User: The target is bacterial 6-carboxy-5,6,7,8-tetrahydropterin synthase: MYISTKRFTGYPCTHRQWRDEGHCRFVHGYSREFSFWFKAKTLDEKGWVMDFGGFKEFKTFLDDTFDHTFLANADDPELPLFEEMHKKGIVKLRVLESVGMEGTSKFLHQKMNEYLDKKTGGRVYCFRVETRENEKNSGLYEEDKSGFSAV

The starting nanobody, numbered sequentially along its chain, is: EVQLVESGGGVVQPGGSLRLSCAASGFTISDYFMYWYRQAAGIERELIASISRSGSTAYVDSVKGRFTISRDNSENTMYLQMNSLRAEDTGLYYCARPEDPLVVIRDRGGYWGQGTLVTVSS

The predicted pose of the binder on its target:
């Protein structure tokens, strides 16, 4: 089993944990970083797990979602206010089921594996994602693929 | 093909009630964030109610306590129950689904119905 990693950096975005009774209920931001762990049973013809130059489309998706955006929970009661802020050009709104680090990692695990299935026909699998909010804290999502197949 | 069809609009007196329906086809309604928007003449569409994949709801302040968004997964249909209707509720009502099931990007496409007209007049 071969393993390789890719990190994407420089994603300034804001969010809030609206159910938090403390400071996280306020809108706040980090320059988020995303790390992906890939595995494959076989290398490609160049001896790689994945050609990292082949992530242009995925980087565009990351830019669209996390570059200078405001991330709001789907269940945030203030969504109509945030919609008005978006219309007025105050925020660049993105709505997700979860906006914290762990939930973002699960979201990106799904999006990356959709991308890898398309690009590699199932030869490469992303088994771990980390979303880092600063040098001290991150959230991870891991899911191994049972019976990981060589394609 | 993804389709959304609104129905249940009509003319009603102030204080009256209407129930709007949004019949979905080509996808499972519970897999997506779903929205009701309202458009009065000469104004941009405004978000008035939403329901998340888990069933959590949100409302604009002007309709809170008067409107209720819901869905029936067995009928693949979303509803908007509108009570205590006011003249300012007059407009074209749209249901909408985002393009992506996992993230809503406000300026990116999506699917909209044709709208159903609600007129509140005495």
């Amino acid at each position: 089993m071969y393993i390789s990693t890719k990190r994407f950096t420089g994603y300034p975005c804001t969010h809030r944990q609206w159910r938090d009774e403390g400071h996280c209920r306020f809108v706040h931001g980090y320059s988020r970083e995303f790390s992906f762990w890939f595995k494959a049973k076989t290398l490609d013809e160049k001896g790689w797990v994945m050609d990292f130059g082949g992530f242009k489309e995925f980087k565009t998706f990351l830019d669209d979602t996390f570059d200078h955006t405001f991330l709001a929970n789907a269940d945030d009661p203030e969504l109509p206010l945030f919609e008005e802020m978006h219309k007025k050009g105050i925020v660049k709104l993105r709505v997700l089921e979860s906006v914290g680090m762990e939930g973002t990692s699960k979201f990106l695990h799904q999006k990356m594996n959709e991308y890898l299935d398309k690009k590699t026909g199932g030869r490469v699998y992303c088994f771990r994602v980390e979303t880092r909010e600063n040098e001290k804290n991150s959230g991870l999502y891991e899911e191994d693929k049972s019976g990981f197949s060589a394609v | 093909e993804v389709q959304l069809v609104e129905s249940g609009g009509g003319v009603v007196q102030p204080g009256g009630s209407l129930r709007l329906s949004c019949a979905a086809s080509g996808f499972t309604i519970s897999d997506y964030f779903m929205y009701w928007y309202r458009q009065a003449a000469g104004i941009e569409r405004e978000l008035i109610a939403s329901i998340s994949r888990s069933g959590s709801t949100a409302y604009v302040d002007s309709v809170k306590g008067r409107f209720t968004i819901s869905r029936d997964n067995s009928e693949n249909t979303m509803y908007l129950q509108m009570n205590s209707l006011r003249a300012e509720d007059t407009g074209l009502y749209y249901c909408a689904r985002p393009e992506d099931p996992l993230v809503v990007i406000r300026d990116r496409g999506g699917y909209w119905g044709q709208g159903t007209l609600v007129t509140v007049s005495s």

All structures and outcomes here are computed predictions, plausible but untested by experiment. What do the binder mutations S56K and D100N do together?

Model: They are predicted to be very harmful. In the starting design, our first template, Ser56 in CDR2 rests against target Asp75, and Asp100 in CDR3 forms a salt bridge with target Lys111. The variant cannot be placed reliably on the target. Losing the negative charge is a plausible cause, but either mutation could be responsible.

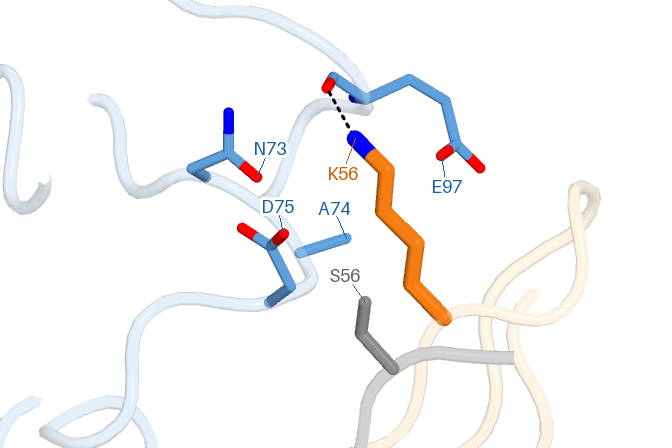
S56K, with the old side chain gray, the new one orange, and target Asn73, Ala74, Asp75 and Glu97 blue. Each close-up shows one of several predicted models, with close polar atoms joined by dashes; a bond that most other predictions lack is treated as absent in the text.

User: What about D100G alone?

Model: Predicted affinity decreases sharply, again without a dependable binding mode. Glycine cannot pair with target Lys111 and may also loosen CDR3. Both replacements of Asp100 remove its charge, which suggests that the salt bridge matters.

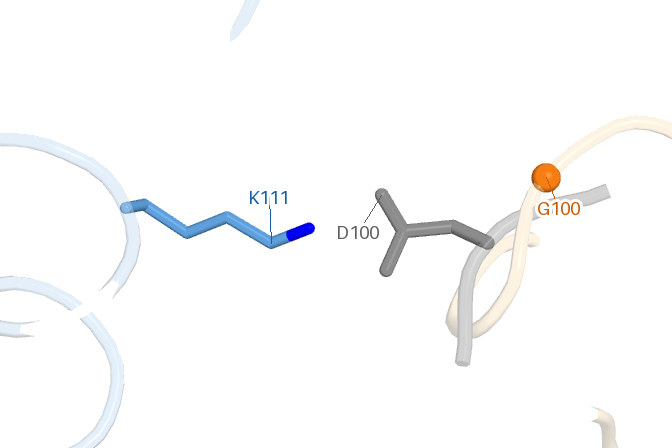
D100G beside target Lys111.

User: How does R106Y fare?

Model: It is predicted to be tolerated, with no real gain, so the template stays. Arg106 in CDR3 lies against target His86 and forms a salt bridge with Glu83. Tyrosine touches both and reaches target Leu93 and Val95, perhaps trading the charge pair for comparable hydrophobic contact.

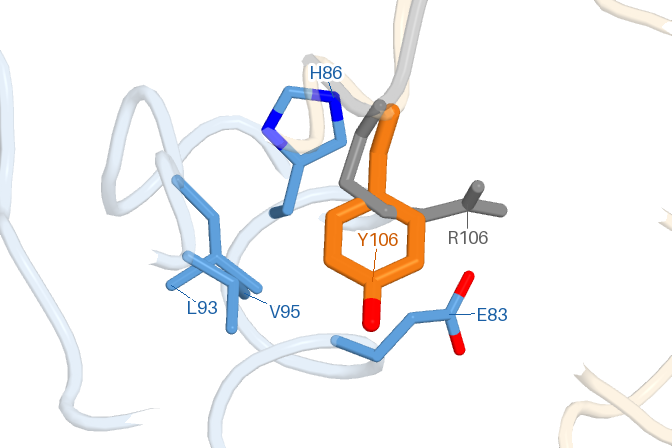
R106Y among target Glu83, His86, Leu93 and Val95.

User: And I105P with D107S?

Model: This pair is expected to hurt badly. In the template's CDR3, Ile105 leans on target Arg94 and Asp107 hydrogen-bonds to target His86, but the variant's placement is uncertain. Proline might distort the backbone beside binder Val104, which bonds to target Val95, and serine might not reach the histidine. Their effects cannot be separated.

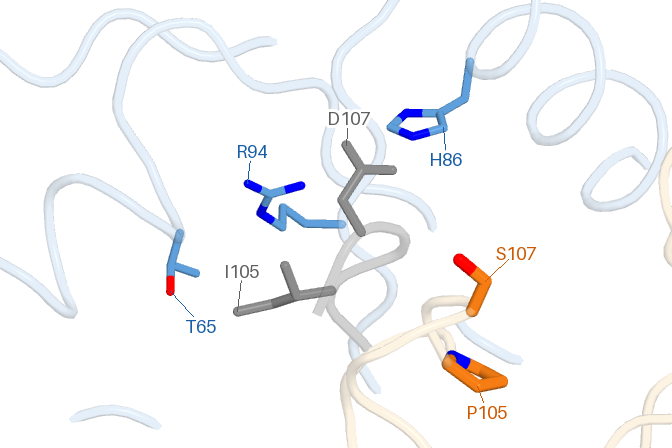
I105P and D107S, laid onto the earlier design's pose, with target Thr65, His86 and Arg94.

User: What happens with F33L?

Model: The modelled interaction gets much stronger, and this variant becomes the template. Phe33 in CDR1 touches target Ala74, Val95, Leu96 and Glu97, whereas leucine keeps only Val95. Elsewhere, binder Ala58 gains contact with target Pro80. Removing the bulky ring may let the neighbouring CDR2 settle closer.

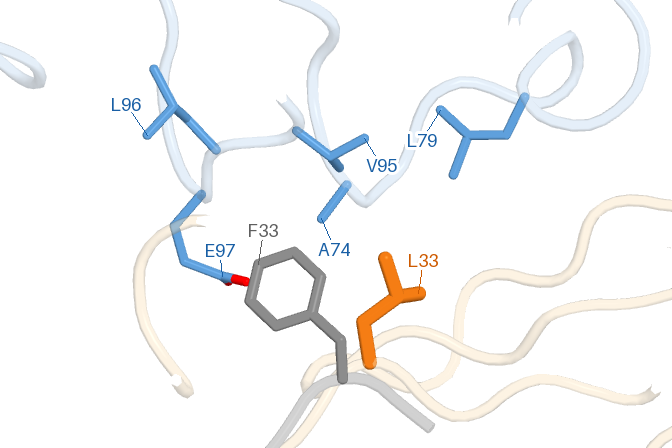
F33L with target Ala74, Leu79, Val95, Leu96 and Glu97.

User: What does A58S do on that template?

Model: It is predicted to be highly damaging, so Ala58 stays. This CDR2 alanine nestles against target Pro77 and Pro80, while serine meets only Pro77. Binder Tyr37 also loses its hydrogen bond to target Glu83. A hydroxyl probably suits the nonpolar proline rings less well than a plain methyl group.

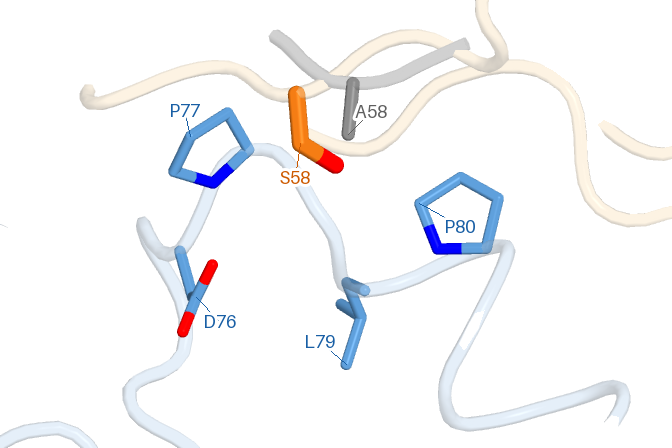
A58S near target Asp76, Pro77, Leu79 and Pro80.

User: How about S52H together with V103L?

Model: Predicted affinity increases, and both mutations enter the template. Ser52 in CDR2 touches target Ala74 and hydrogen-bonds to Asp75; histidine contacts both and hydrogen-bonds to target Glu97 instead. In CDR3, Leu103 keeps valine's contacts with target Leu96 and Phe107 and adds Thr65 and Arg94.

Binder Arg53 also turns its contact with Glu97 into a salt bridge, while binder Leu33 and Ser56 ease away from target Val95 and Asp75, respectively. Longer reach may help at either mutated site, but neither can take the credit alone.

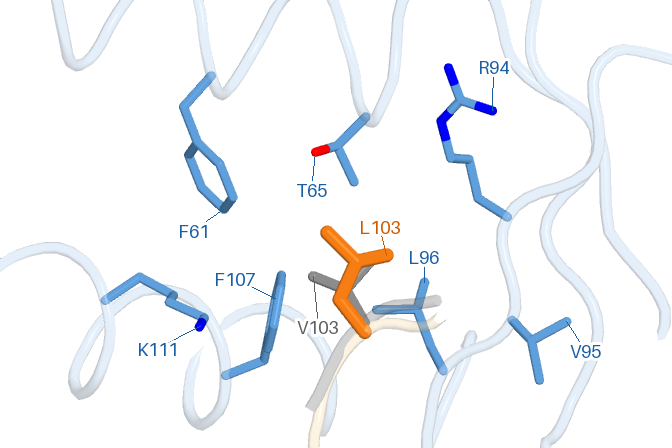
V103L with target Thr65, Arg94, Leu96, Phe107 and their neighbours.

User: What comes of S56G with L103R?

Model: The modelled interaction gets much weaker, and the template is unchanged. Ser56 only grazes target Arg19 and Asp75, and glycine makes no lasting contact. Arg103 keeps target Thr65, Leu96 and Phe107, exchanges Arg94 for Phe61, and adds a salt bridge to Asp64 and a hydrogen bond to Thr65.

However, binder Tyr37 loses its bond to target Glu83, and binder Glu44 leaves target Lys87. Burying a charge among hydrophobic residues may cost more than the new bonds repay, or glycine may destabilize CDR2.

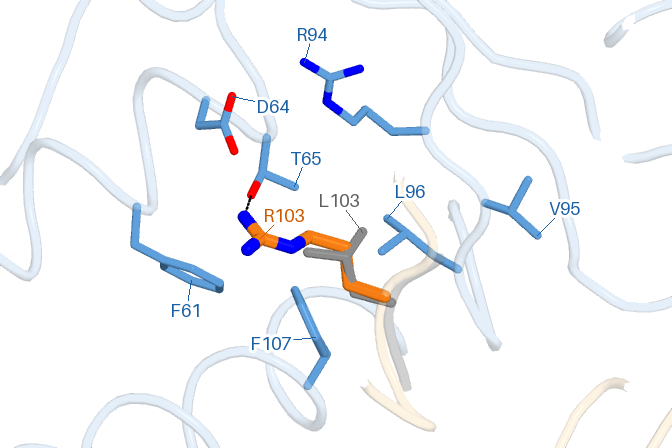
L103R with target residues including Phe61, Asp64, Thr65, Leu96 and Phe107.

User: And L103I?

Model: It is predicted to be harmless but no improvement, so leucine stays. Isoleucine gives up target Arg94 while retaining Thr65, Leu96 and Phe107. This patch seems to accept either branching pattern in a hydrophobic side chain.

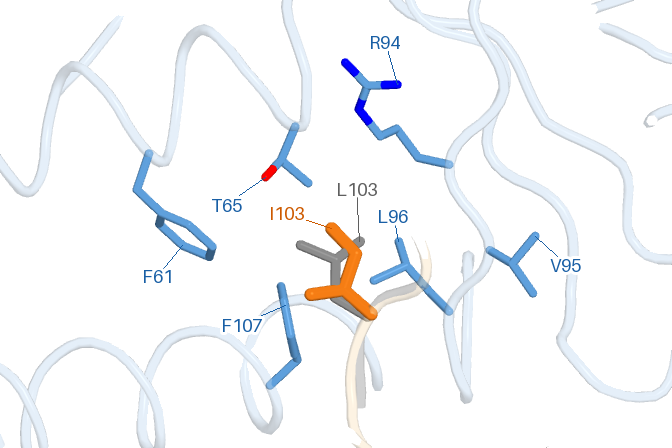
L103I near target Thr65, Arg94, Leu96 and Phe107.

User: What if L103V is combined with R106V?

Model: Predicted affinity is essentially unchanged, and neither mutation is kept. Val103 retreats from target Thr65 and Arg94 but holds Leu96 and Phe107. Val106 still touches target Glu83 and His86 and gains Leu93. It loses the salt bridge to Glu83, but also removes a positive charge near target Lys87. These gains and losses may cancel.

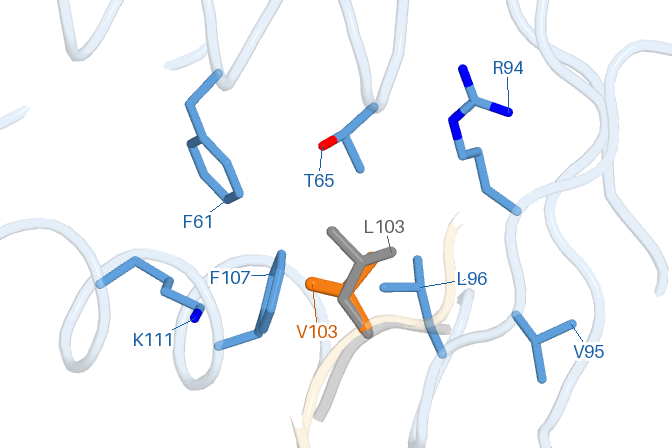
L103V with target Thr65, Arg94, Leu96, Phe107 and nearby residues.

User: What is the effect of H52T?

Model: It is expected to hurt considerably, so His52 remains. Threonine still meets target Ala74 and Asp75 but loses Glu97, hydrogen bond included. This suggests that histidine is valuable because it reaches that carboxylate.

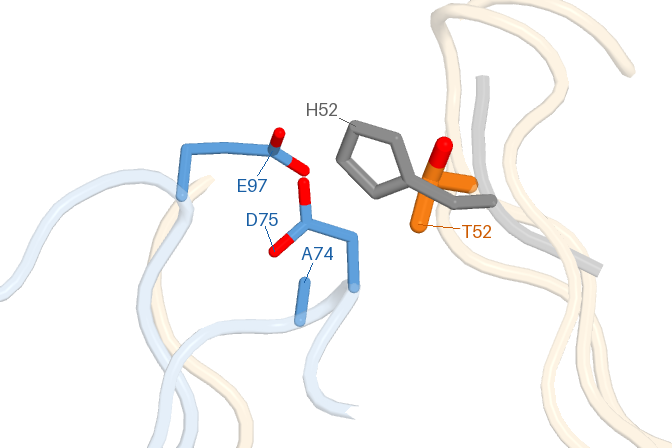
H52T beside target Ala74, Asp75 and Glu97.

User: How does V104M compare?

Model: It is predicted to be tolerated, without enough benefit to be adopted. Both residues at this CDR3 position lie against target Val95 and share a backbone hydrogen bond with it, and binder Asp107 gains some contact with target His86. A bond between main chains needs no particular side chain, which may explain the tolerance.

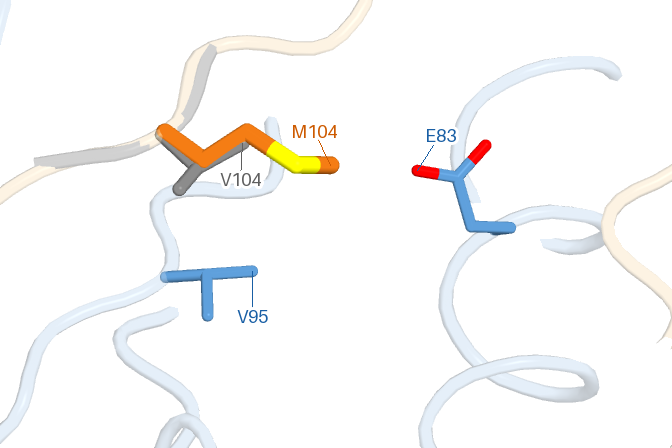
V104M near target Glu83 and Val95.

User: What about R106F?

Model: It is predicted to be advantageous and joins the template. Phenylalanine sits against target Glu83 and Leu93, giving up arginine's salt bridge and its contacts with target His86 and Lys87. Elsewhere, binder Leu33 leaves target Ala74, binder Tyr37 loses its bond to Glu83, and binder Asp61 approaches the like-charged target Glu78.

Hydrophobic contact and less repulsion from Lys87 may contribute. Yet tyrosine and valine also remove the charge and reach Leu93, with no gain in their different backgrounds, so the contacts do not fully explain this result.

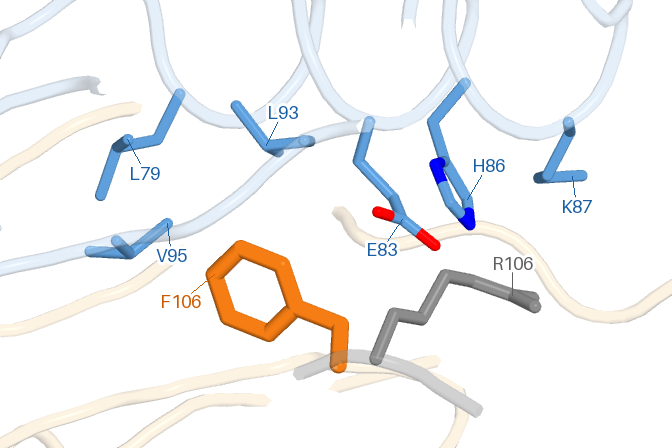
R106F among target Leu79, Glu83, His86, Lys87, Leu93 and Val95.

User: What does T57S do?

Model: The modelled interaction stays about as strong, and Thr57 is retained. Either residue at this CDR2 position only brushes target Pro77, so threonine's extra methyl probably contributes little.

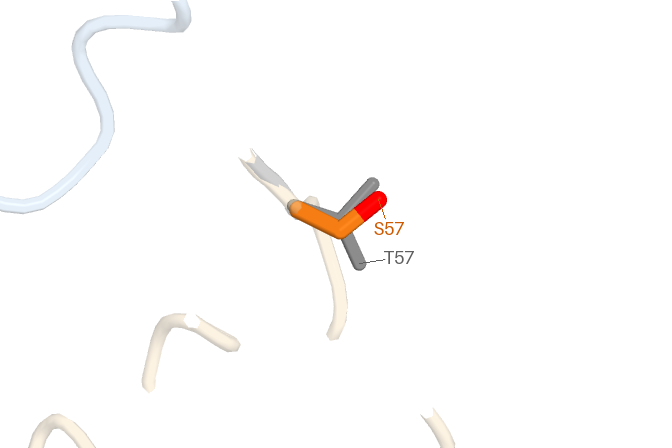
T57S, with no target residue close enough to be drawn.

User: And R53H?

Model: It is predicted to be harmless, with no advantage, so the template keeps Arg53. In CDR2, histidine replaces the salt bridge to target Glu97 with a hydrogen bond and close contact. Either polar partner appears adequate.

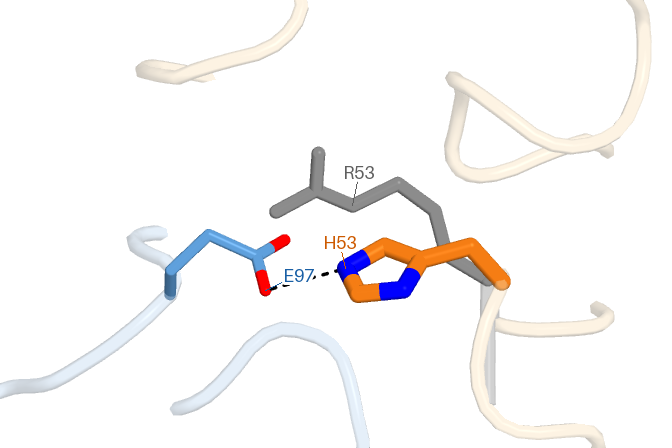
R53H beside target Glu97.

User: Which design is best overall, and what does this target want from a binder?

Model: The best carries F33L, S52H, V103L and R106F, and its predicted interaction is much stronger than the starting design's: EVQLVESGGGVVQPGGSLRLSCAASGFTISDYLMYWYRQAAGIERELIASIHRSGSTAYVDSVKGRFTISRDNSENTMYLQMNSLRAEDTGLYYCARPEDPLLVIFDRGGYWGQGTLVTVSS

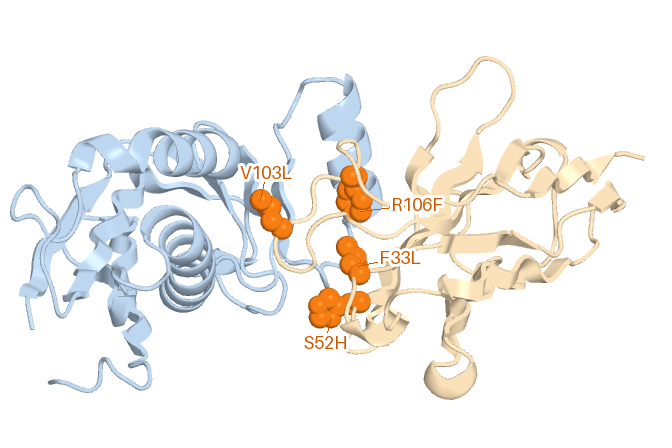
The final complex, with the target pale blue, the binder pale orange, and the side chains changed by F33L, S52H, V103L and R106F as orange spheres.

The predictions favor a hydrophobic CDR3 core. Binder Leu102 and Leu103 cover target Phe107, with Leu103 also meeting Leu96, while binder Val104 bonds to the backbone of target Val95 and binder Ile105 lies along target Arg94. Isoleucine also serves at 103 and methionine at 104, and phenylalanine is preferred at 106, beside target Leu93. Polar links flank this core: binder Asp100, Asp107 and Arg108 pair with target Lys111, His86 and Asp64, respectively.

Outside CDR3, they favor leucine over phenylalanine at 33, histidine at 52 and a hydrogen-bond donor at 53 facing target Glu97, and alanine at 58 against target Pro77 and Pro80. The binder's framework adds nonpolar contact with Pro80 through Leu47 and Val60.

The predictions argue against removing Asp100, shortening His52 or making position 58 polar. Proline at 105, serine at 107, arginine at 103, and lysine or glycine at 56 are also suspect, though each appears only alongside another mutation.